# Nanobody substitutions against a resolvase-type recombinase

The target is a protein from Desulfitobacteriaceae bacteria that contains a resolvase/invertase-type recombinase catalytic domain, and the sequence used may be just one domain of it. The site is a surface formed by several helices and their adjoining loops. Every structure and every change in binding described here is predicted, not measured.

Target sequence: MGDEKRAWTYYRVANGDPELMEAQRNELLRHAKSLGYKVVGESYDTGSGRCMDREGIKEVSAAAASGQQMDAVLIKKVSCLGRDILPTLAYIAQLNRWGVEAVSIAEGTIRITAPNEAIDNIIDTIQM

Starting nanobody: EVQLVESGGGLVQAGGSLRLSCVASGITFRHNRLAWYRQPPGNERDWVATIAGGITNYADSVKGRFTVSRDNAKNTLYLQMNSLEPEDTATYYCWDAINKIWGQGTLVTVSS

Numbering runs sequentially along each chain, without an antibody numbering scheme. Substitutions are always in the binder, in its loops CDR1, CDR2 and CDR3. Each variant is built on and compared with the current lead, which at first is the starting nanobody.

## 1. G53D

The binder's G53, in CDR2, has no side chain, and its contacts are unknown because the starting nanobody cannot be placed reliably on the target. Predict the outcome of G53D on complex formation.

Result: Complex formation is predicted to be favoured, and this variant becomes the lead. D53 lies against the target's W98 and hydrogen-bonds to it and to Q127. A short polar side chain probably gives the loop an anchor that glycine cannot.

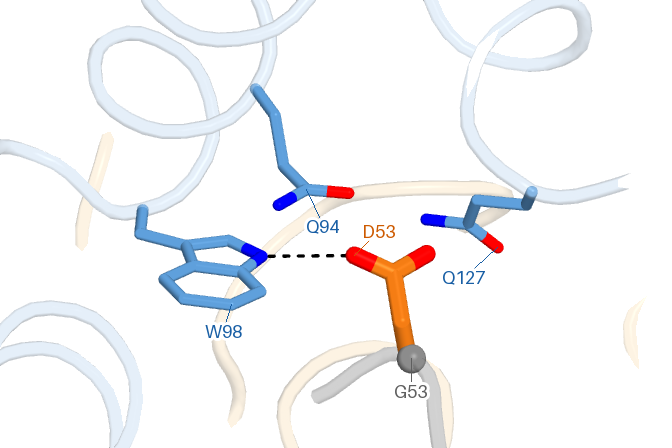
G53D beside target Q94, W98 and Q127, with the old residue in gray, the new side chain in orange and target residues in blue. Here and below, any dashes link polar atoms that lie close in one sampled model; the text follows the consensus of the predictions, so the two can differ.

## 2. R33K

In CDR1, R33 hydrogen-bonds to the target backbone at A64 and S66, rests on W98, and makes a backbone-to-backbone hydrogen bond with R97. What's the binding verdict on R33K?

Result: Favourable, with much stronger binding predicted, so R33K joins the lead. Lysine keeps all those interactions and adds contact with the target's A65, although binder I55 loses touch with target S61. The compact amine may fit among the backbone carbonyls better than arginine's broad tip.

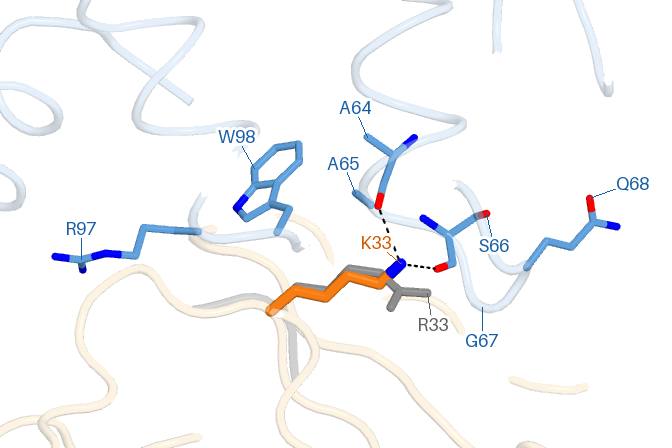
R33K with target A64, A65, S66, R97 and W98.

## 3. N32R/K100R

N32 in CDR1 only grazes the target's R97, and K100 in CDR3 has no lasting contact. What happens to binding if we go with N32R/K100R?

Result: Binding is predicted to get weaker, and the lead stands. R100 touches the target's M1 and forms a salt bridge with D71, but R32 brings positive charge close to R97. Binder H31 and D53 gain hydrogen bonds to target Q94, while K33 loses its contact with A65. Repulsion may outweigh the gains, though the two substitutions cannot be judged separately.

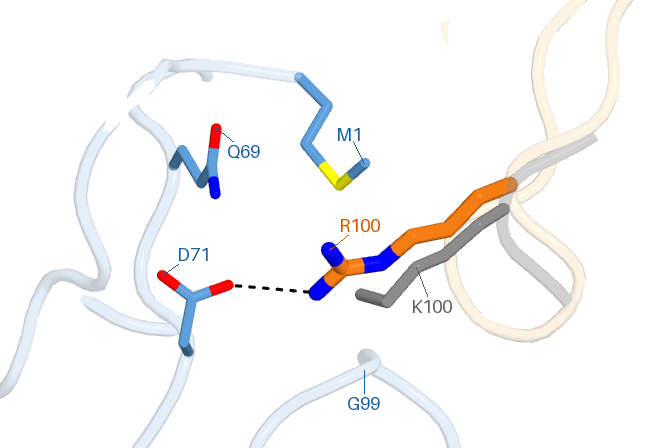
K100R with target M1, Q69, D71 and G99.

## 4. I98T

The binder's I98, in CDR3, leans on the target's R97. Is I98T a neutral change as far as binding goes?

Result: No, it is predicted to be detrimental and is dropped. T98 still touches R97 and hydrogen-bonds to its backbone, but binder K33 loses its own backbone bond to that residue. New contacts from binder D53 to target Q94 and binder N57 to target S66 do not compensate. Threonine may trade useful nonpolar bulk for a bond that disturbs a better one.

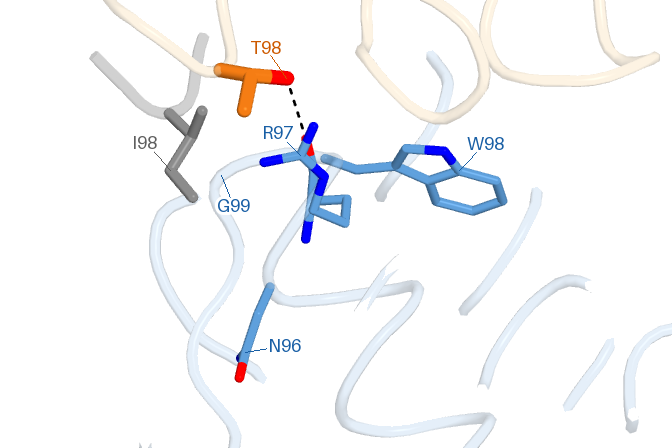
I98T with target N96, R97, W98 and G99.

## 5. N32Q

The lead's N32 has only a glancing contact with the target's R97, and glutamine is the same amide made one carbon longer. What does N32Q do to binding?

Result: It weakens predicted binding greatly and is not kept. Q32 presses against R97, and binder D53 gains a bond to target Q94, but K33 comes away from target A65. The extra length may displace CDR1, although these small shifts hardly explain so large a loss.

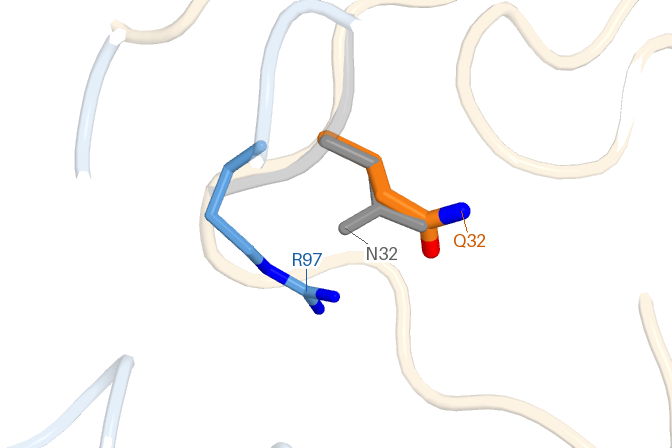
N32Q with target R97.

## 6. N32K/D53N

Binder N32 brushes the target's R97, while D53 sits against W98 and hydrogen-bonds to it. Does N32K/D53N favour binding or disfavour it?

Result: The model strongly disfavours it, so the lead stays. K32 contacts R97, and N53 keeps both W98 interactions. N53 and the backbone of binder H31 bond to target Q94, while binder I98 loses R97. Another long, positive residue beside R97 is a plausible culprit, but removing the charge at position 53 may also matter.

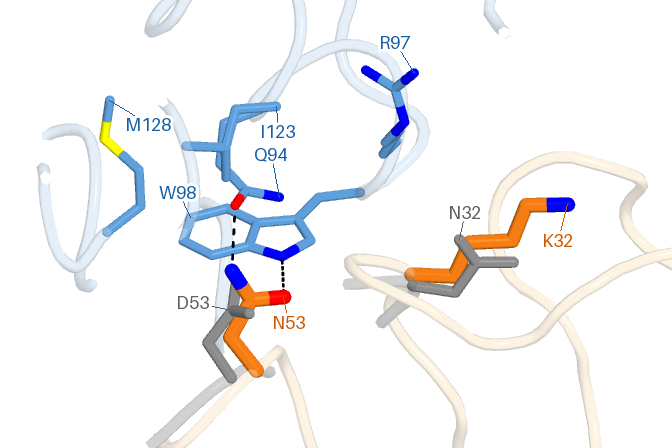
N32K/D53N with target Q94, R97, W98 and I123.

## 7. I55F

I55 in CDR2 rests against the target's A65. Predict the outcome of I55F on complex formation.

Result: It is predicted to leave complex formation about the same, and I55 is retained. The ring spreads across the target's S61, A62, A65 and W98. There seems to be room for an aromatic group, but wider coverage alone brings no clear gain.

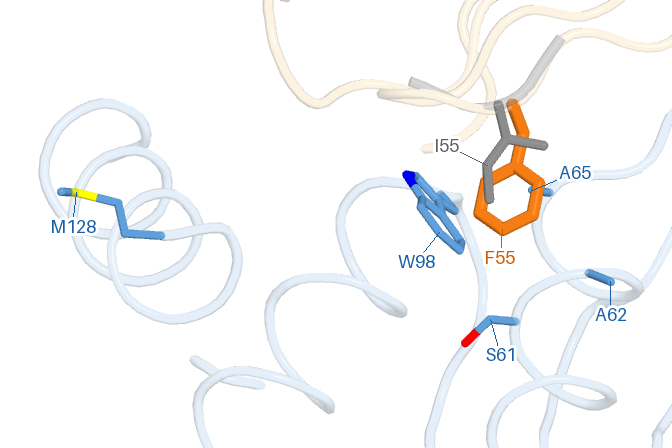
I55F with target S61, A62, A65 and W98.

## 8. K100A

The binder's K100, in CDR3, has no regular partner on the target. What's the binding verdict on K100A?

Result: Unfavourable, with weaker binding predicted, so lysine stays. A100 has no regular partner either, and the contacts do not explain the loss. An effect on loop shape or longer-range attraction is possible.

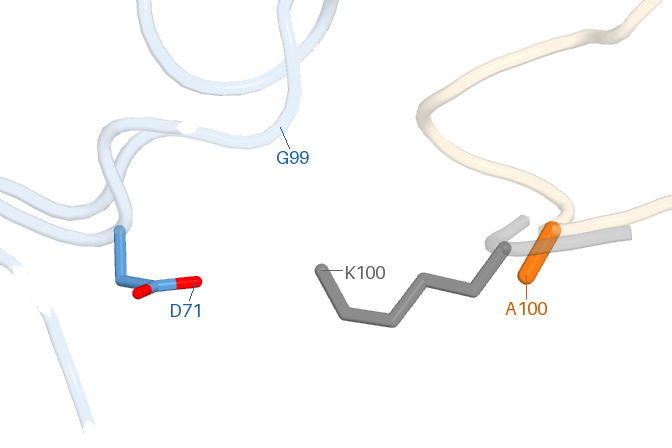
K100A with target D71 and G99.

## 9. R30L

R30 in CDR1 lies against the target's D120, forms salt bridges with D120 and D124, and hydrogen-bonds to N121. What happens to binding if we go with R30L?

Result: Predicted binding gets much weaker, and the variant is set aside. The nanobody no longer finds a dependable position on the target. Leucine offers neither charge nor side-chain hydrogen bonds, which suggests that arginine's hold on this acidic patch is a main anchor.

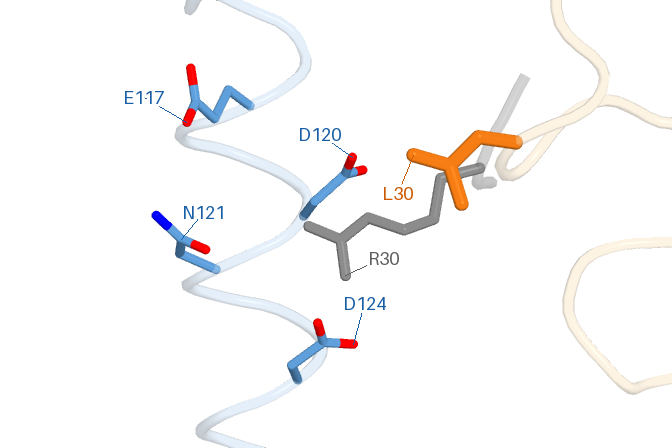
R30L with target E117, D120, N121 and D124.

## 10. I55Y/N57D

In CDR2, I55 touches the target's A65, and N57 hydrogen-bonds to the backbone of the same residue. Is I55Y/N57D a neutral change as far as binding goes?

Result: No, it is predicted to be beneficial, and both substitutions enter the lead. Y55 covers the target's S61, A62, A65 and W98, while D57 rests on S66 and bonds to the backbone of G67. Phenylalanine covered the same residues without benefit, so the gain may come from tyrosine's hydroxyl, from aspartate's grip on the target loop, or from both.

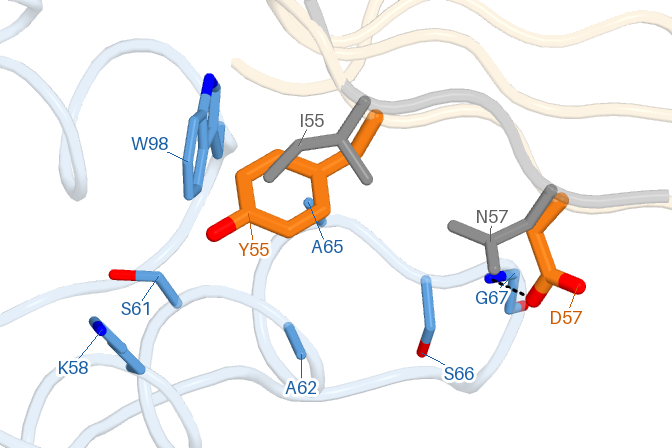
I55Y/N57D with target S61, A62, A65, S66, G67 and W98.

## 11. R30Y/D53E

In the current lead, R30 touches the target's D120, hydrogen-bonds to N121 and forms a salt bridge with D124. D53 lies against W98 and Q127 and bonds to both. What does R30Y/D53E do to binding?

Result: It sharply weakens predicted binding and is discarded. Y30 just skims D120, and E53 makes no lasting contact. Binder T28, H31 and I98 also lose links to target D120, W98 and N96, respectively. Losing arginine could be enough, given R30L, but glutamate may also be too long for position 53.

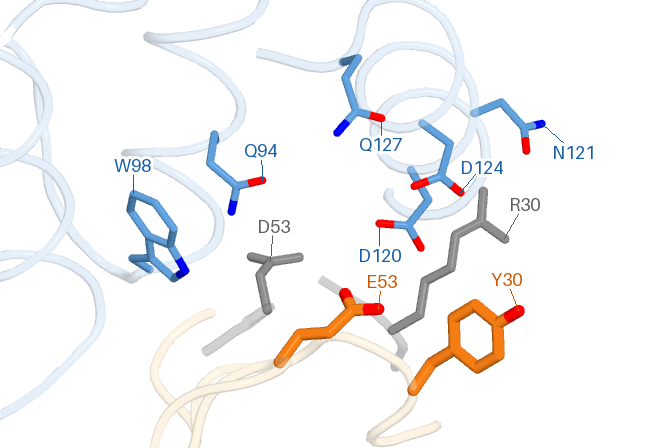
R30Y/D53E with target W98, D120, N121, D124 and Q127.

## 12. N32L

In the current lead, N32 hydrogen-bonds to the target's R97. Does N32L favour binding or disfavour it?

Result: The prediction disfavours it, so asparagine remains. L32 scarcely reaches R97. The backbone of binder R30 gains a bond to R97, but binder I98 loses target N96. Together with the earlier variants, this suggests that position 32 suits a side chain that is short, polar and uncharged.

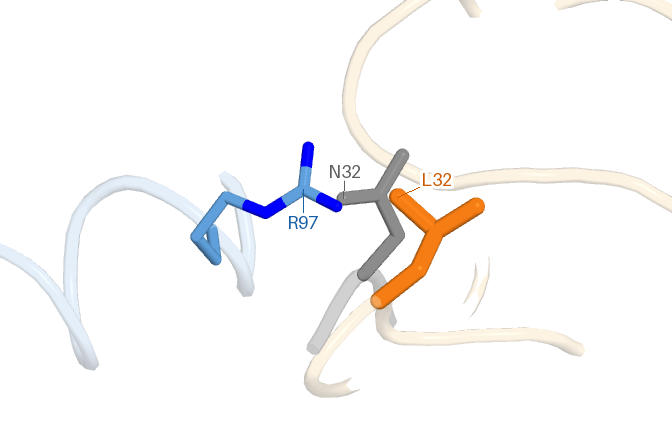
N32L with target R97.

## 13. F29L

The binder's F29, in CDR1, makes no persistent contact with the target. Predict the outcome of F29L on complex formation.

Result: Complex formation is predicted to be essentially unaffected, and the lead keeps F29. L29 also stays clear of the target, while the backbone of binder R30 gains a bond to target R97. Leucine probably fills much the same nonpolar role within the nanobody.

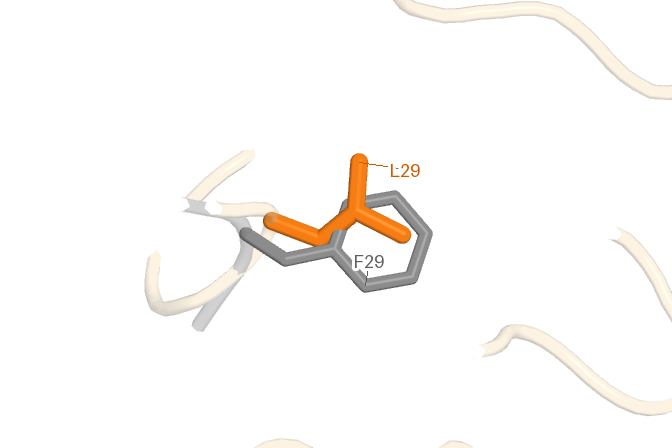
F29L, with no target residue near enough to be drawn.

## 14. T28D

T28 in CDR1 hydrogen-bonds to the target's D120 and, through its backbone, to R97. What's the binding verdict on T28D?

Result: Unfavourable, with far weaker binding predicted, so T28 stays. D28 holds no stable contact, and binder R30 loses its grip on target D120, N121 and D124. The nanobody shifts, with its W47 meeting target Q68 and its T50 bonding to the backbone of G67. Replacing a hydroxyl with a negative charge beside D120 probably drives CDR1 off the acidic patch.

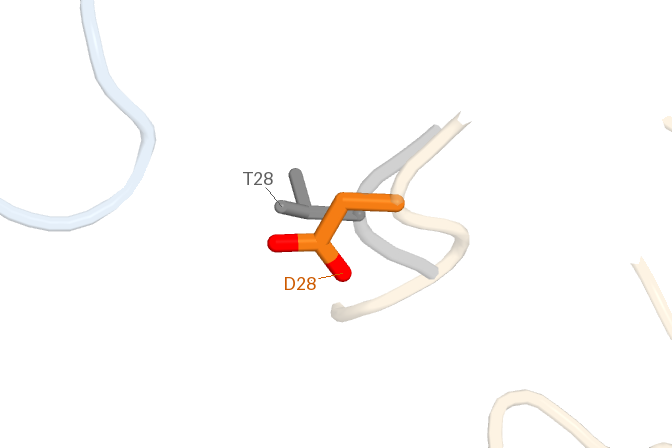
T28D, with the previous binder laid onto the new pose and no target residue near enough to be drawn.

## 15. K33A

Binder K33 bonds to the target backbone at A64, S66 and R97, and lies along A65 and W98. What happens to binding if we go with K33A?

Result: Binding is predicted to fall steeply, and the lead is unchanged. The model cannot settle on a position for the nanobody. Alanine can neither reach the carbonyls of A64 and S66 nor cover W98 as lysine does, so another anchor is probably lost.

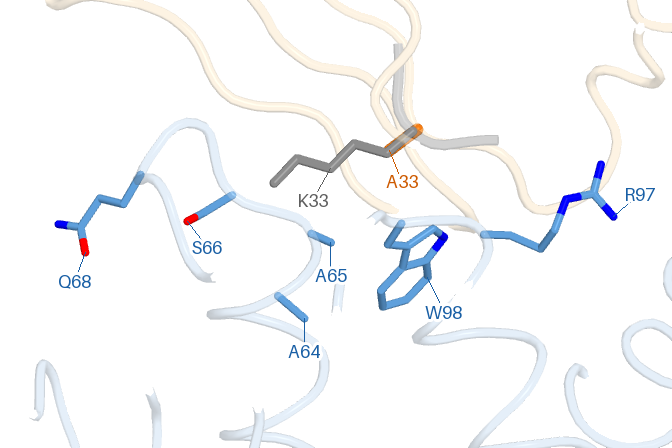
K33A laid onto the lead's pose, with target A64, A65, S66, R97 and W98.

## 16. R30E/K33Y

Binder R30 engages the target's D120, N121 and D124, while K33 engages A64, A65, S66, R97 and W98. Is R30E/K33Y a neutral change as far as binding goes?

Result: No, it is predicted to be highly detrimental and is not adopted. No trustworthy arrangement of the complex emerges. Glutamate would face two like-charged aspartates, and tyrosine may be too bulky for lysine's slot. Either could account for the loss.

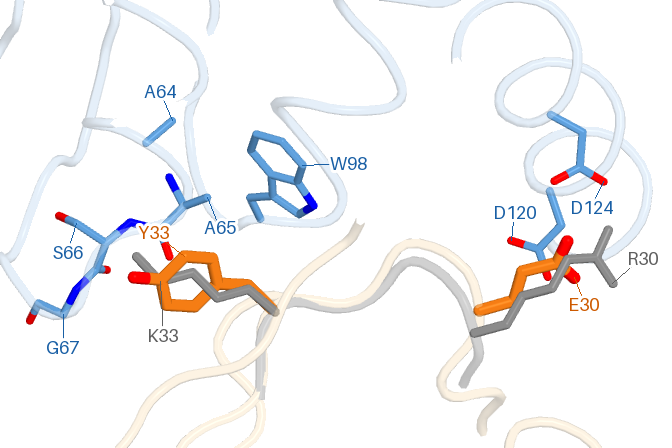
R30E/K33Y laid onto the lead's pose, with target A64, S66, W98, D120 and D124.

## What this target wants from a binder

The best design is variant 10, which carries R33K/G53D/I55Y/N57D. It is predicted to bind far better than the start, through an interface modelled with confidence.

Final sequence: EVQLVESGGGLVQAGGSLRLSCVASGITFRHNKLAWYRQPPGNERDWVATIADGYTDYADSVKGRFTVSRDNAKNTLYLQMNSLEPEDTATYYCWDAINKIWGQGTLVTVSS

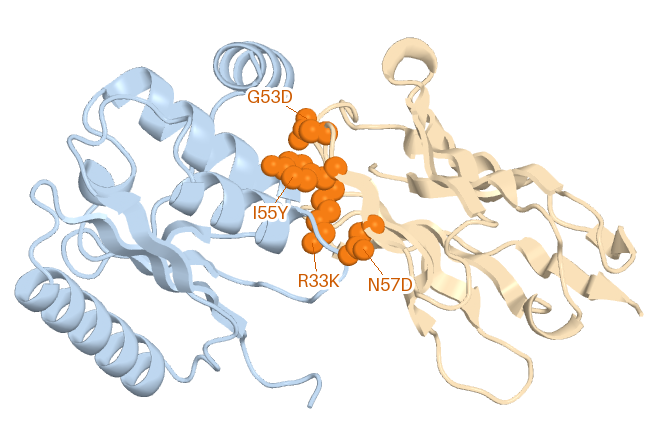
The whole final complex, with the target in pale blue, the binder in pale orange and the side chains that differ from the start as orange spheres.

The predictions favour an interface led by CDR1. The target's acidic patch of D120, N121 and D124 is met by a long, positive arginine at binder position 30 and a small hydroxyl donor at T28. Binder H31, never varied, also bonds to D120 and D124. At position 33, a slender lysine reaches the target backbone at A64 and S66 while lying along W98. Beside the target's R97, the model prefers a short, neutral amide at binder position 32 and nonpolar isoleucine at 98.

In CDR2, the predictions favour aspartate at 53, bonding to target W98 and Q127, and the pairing of Y55 over the helix at S61 to A65 with D57 against S66 and G67.

They argue against negative charge near the target's aspartates, replacing R30, shrinking K33, and putting longer, positive or nonpolar side chains at 32. Contacts alone are an incomplete guide: phenylalanine at 55 touches more of the target for no predicted gain, while K100 is worth keeping despite having no regular partner.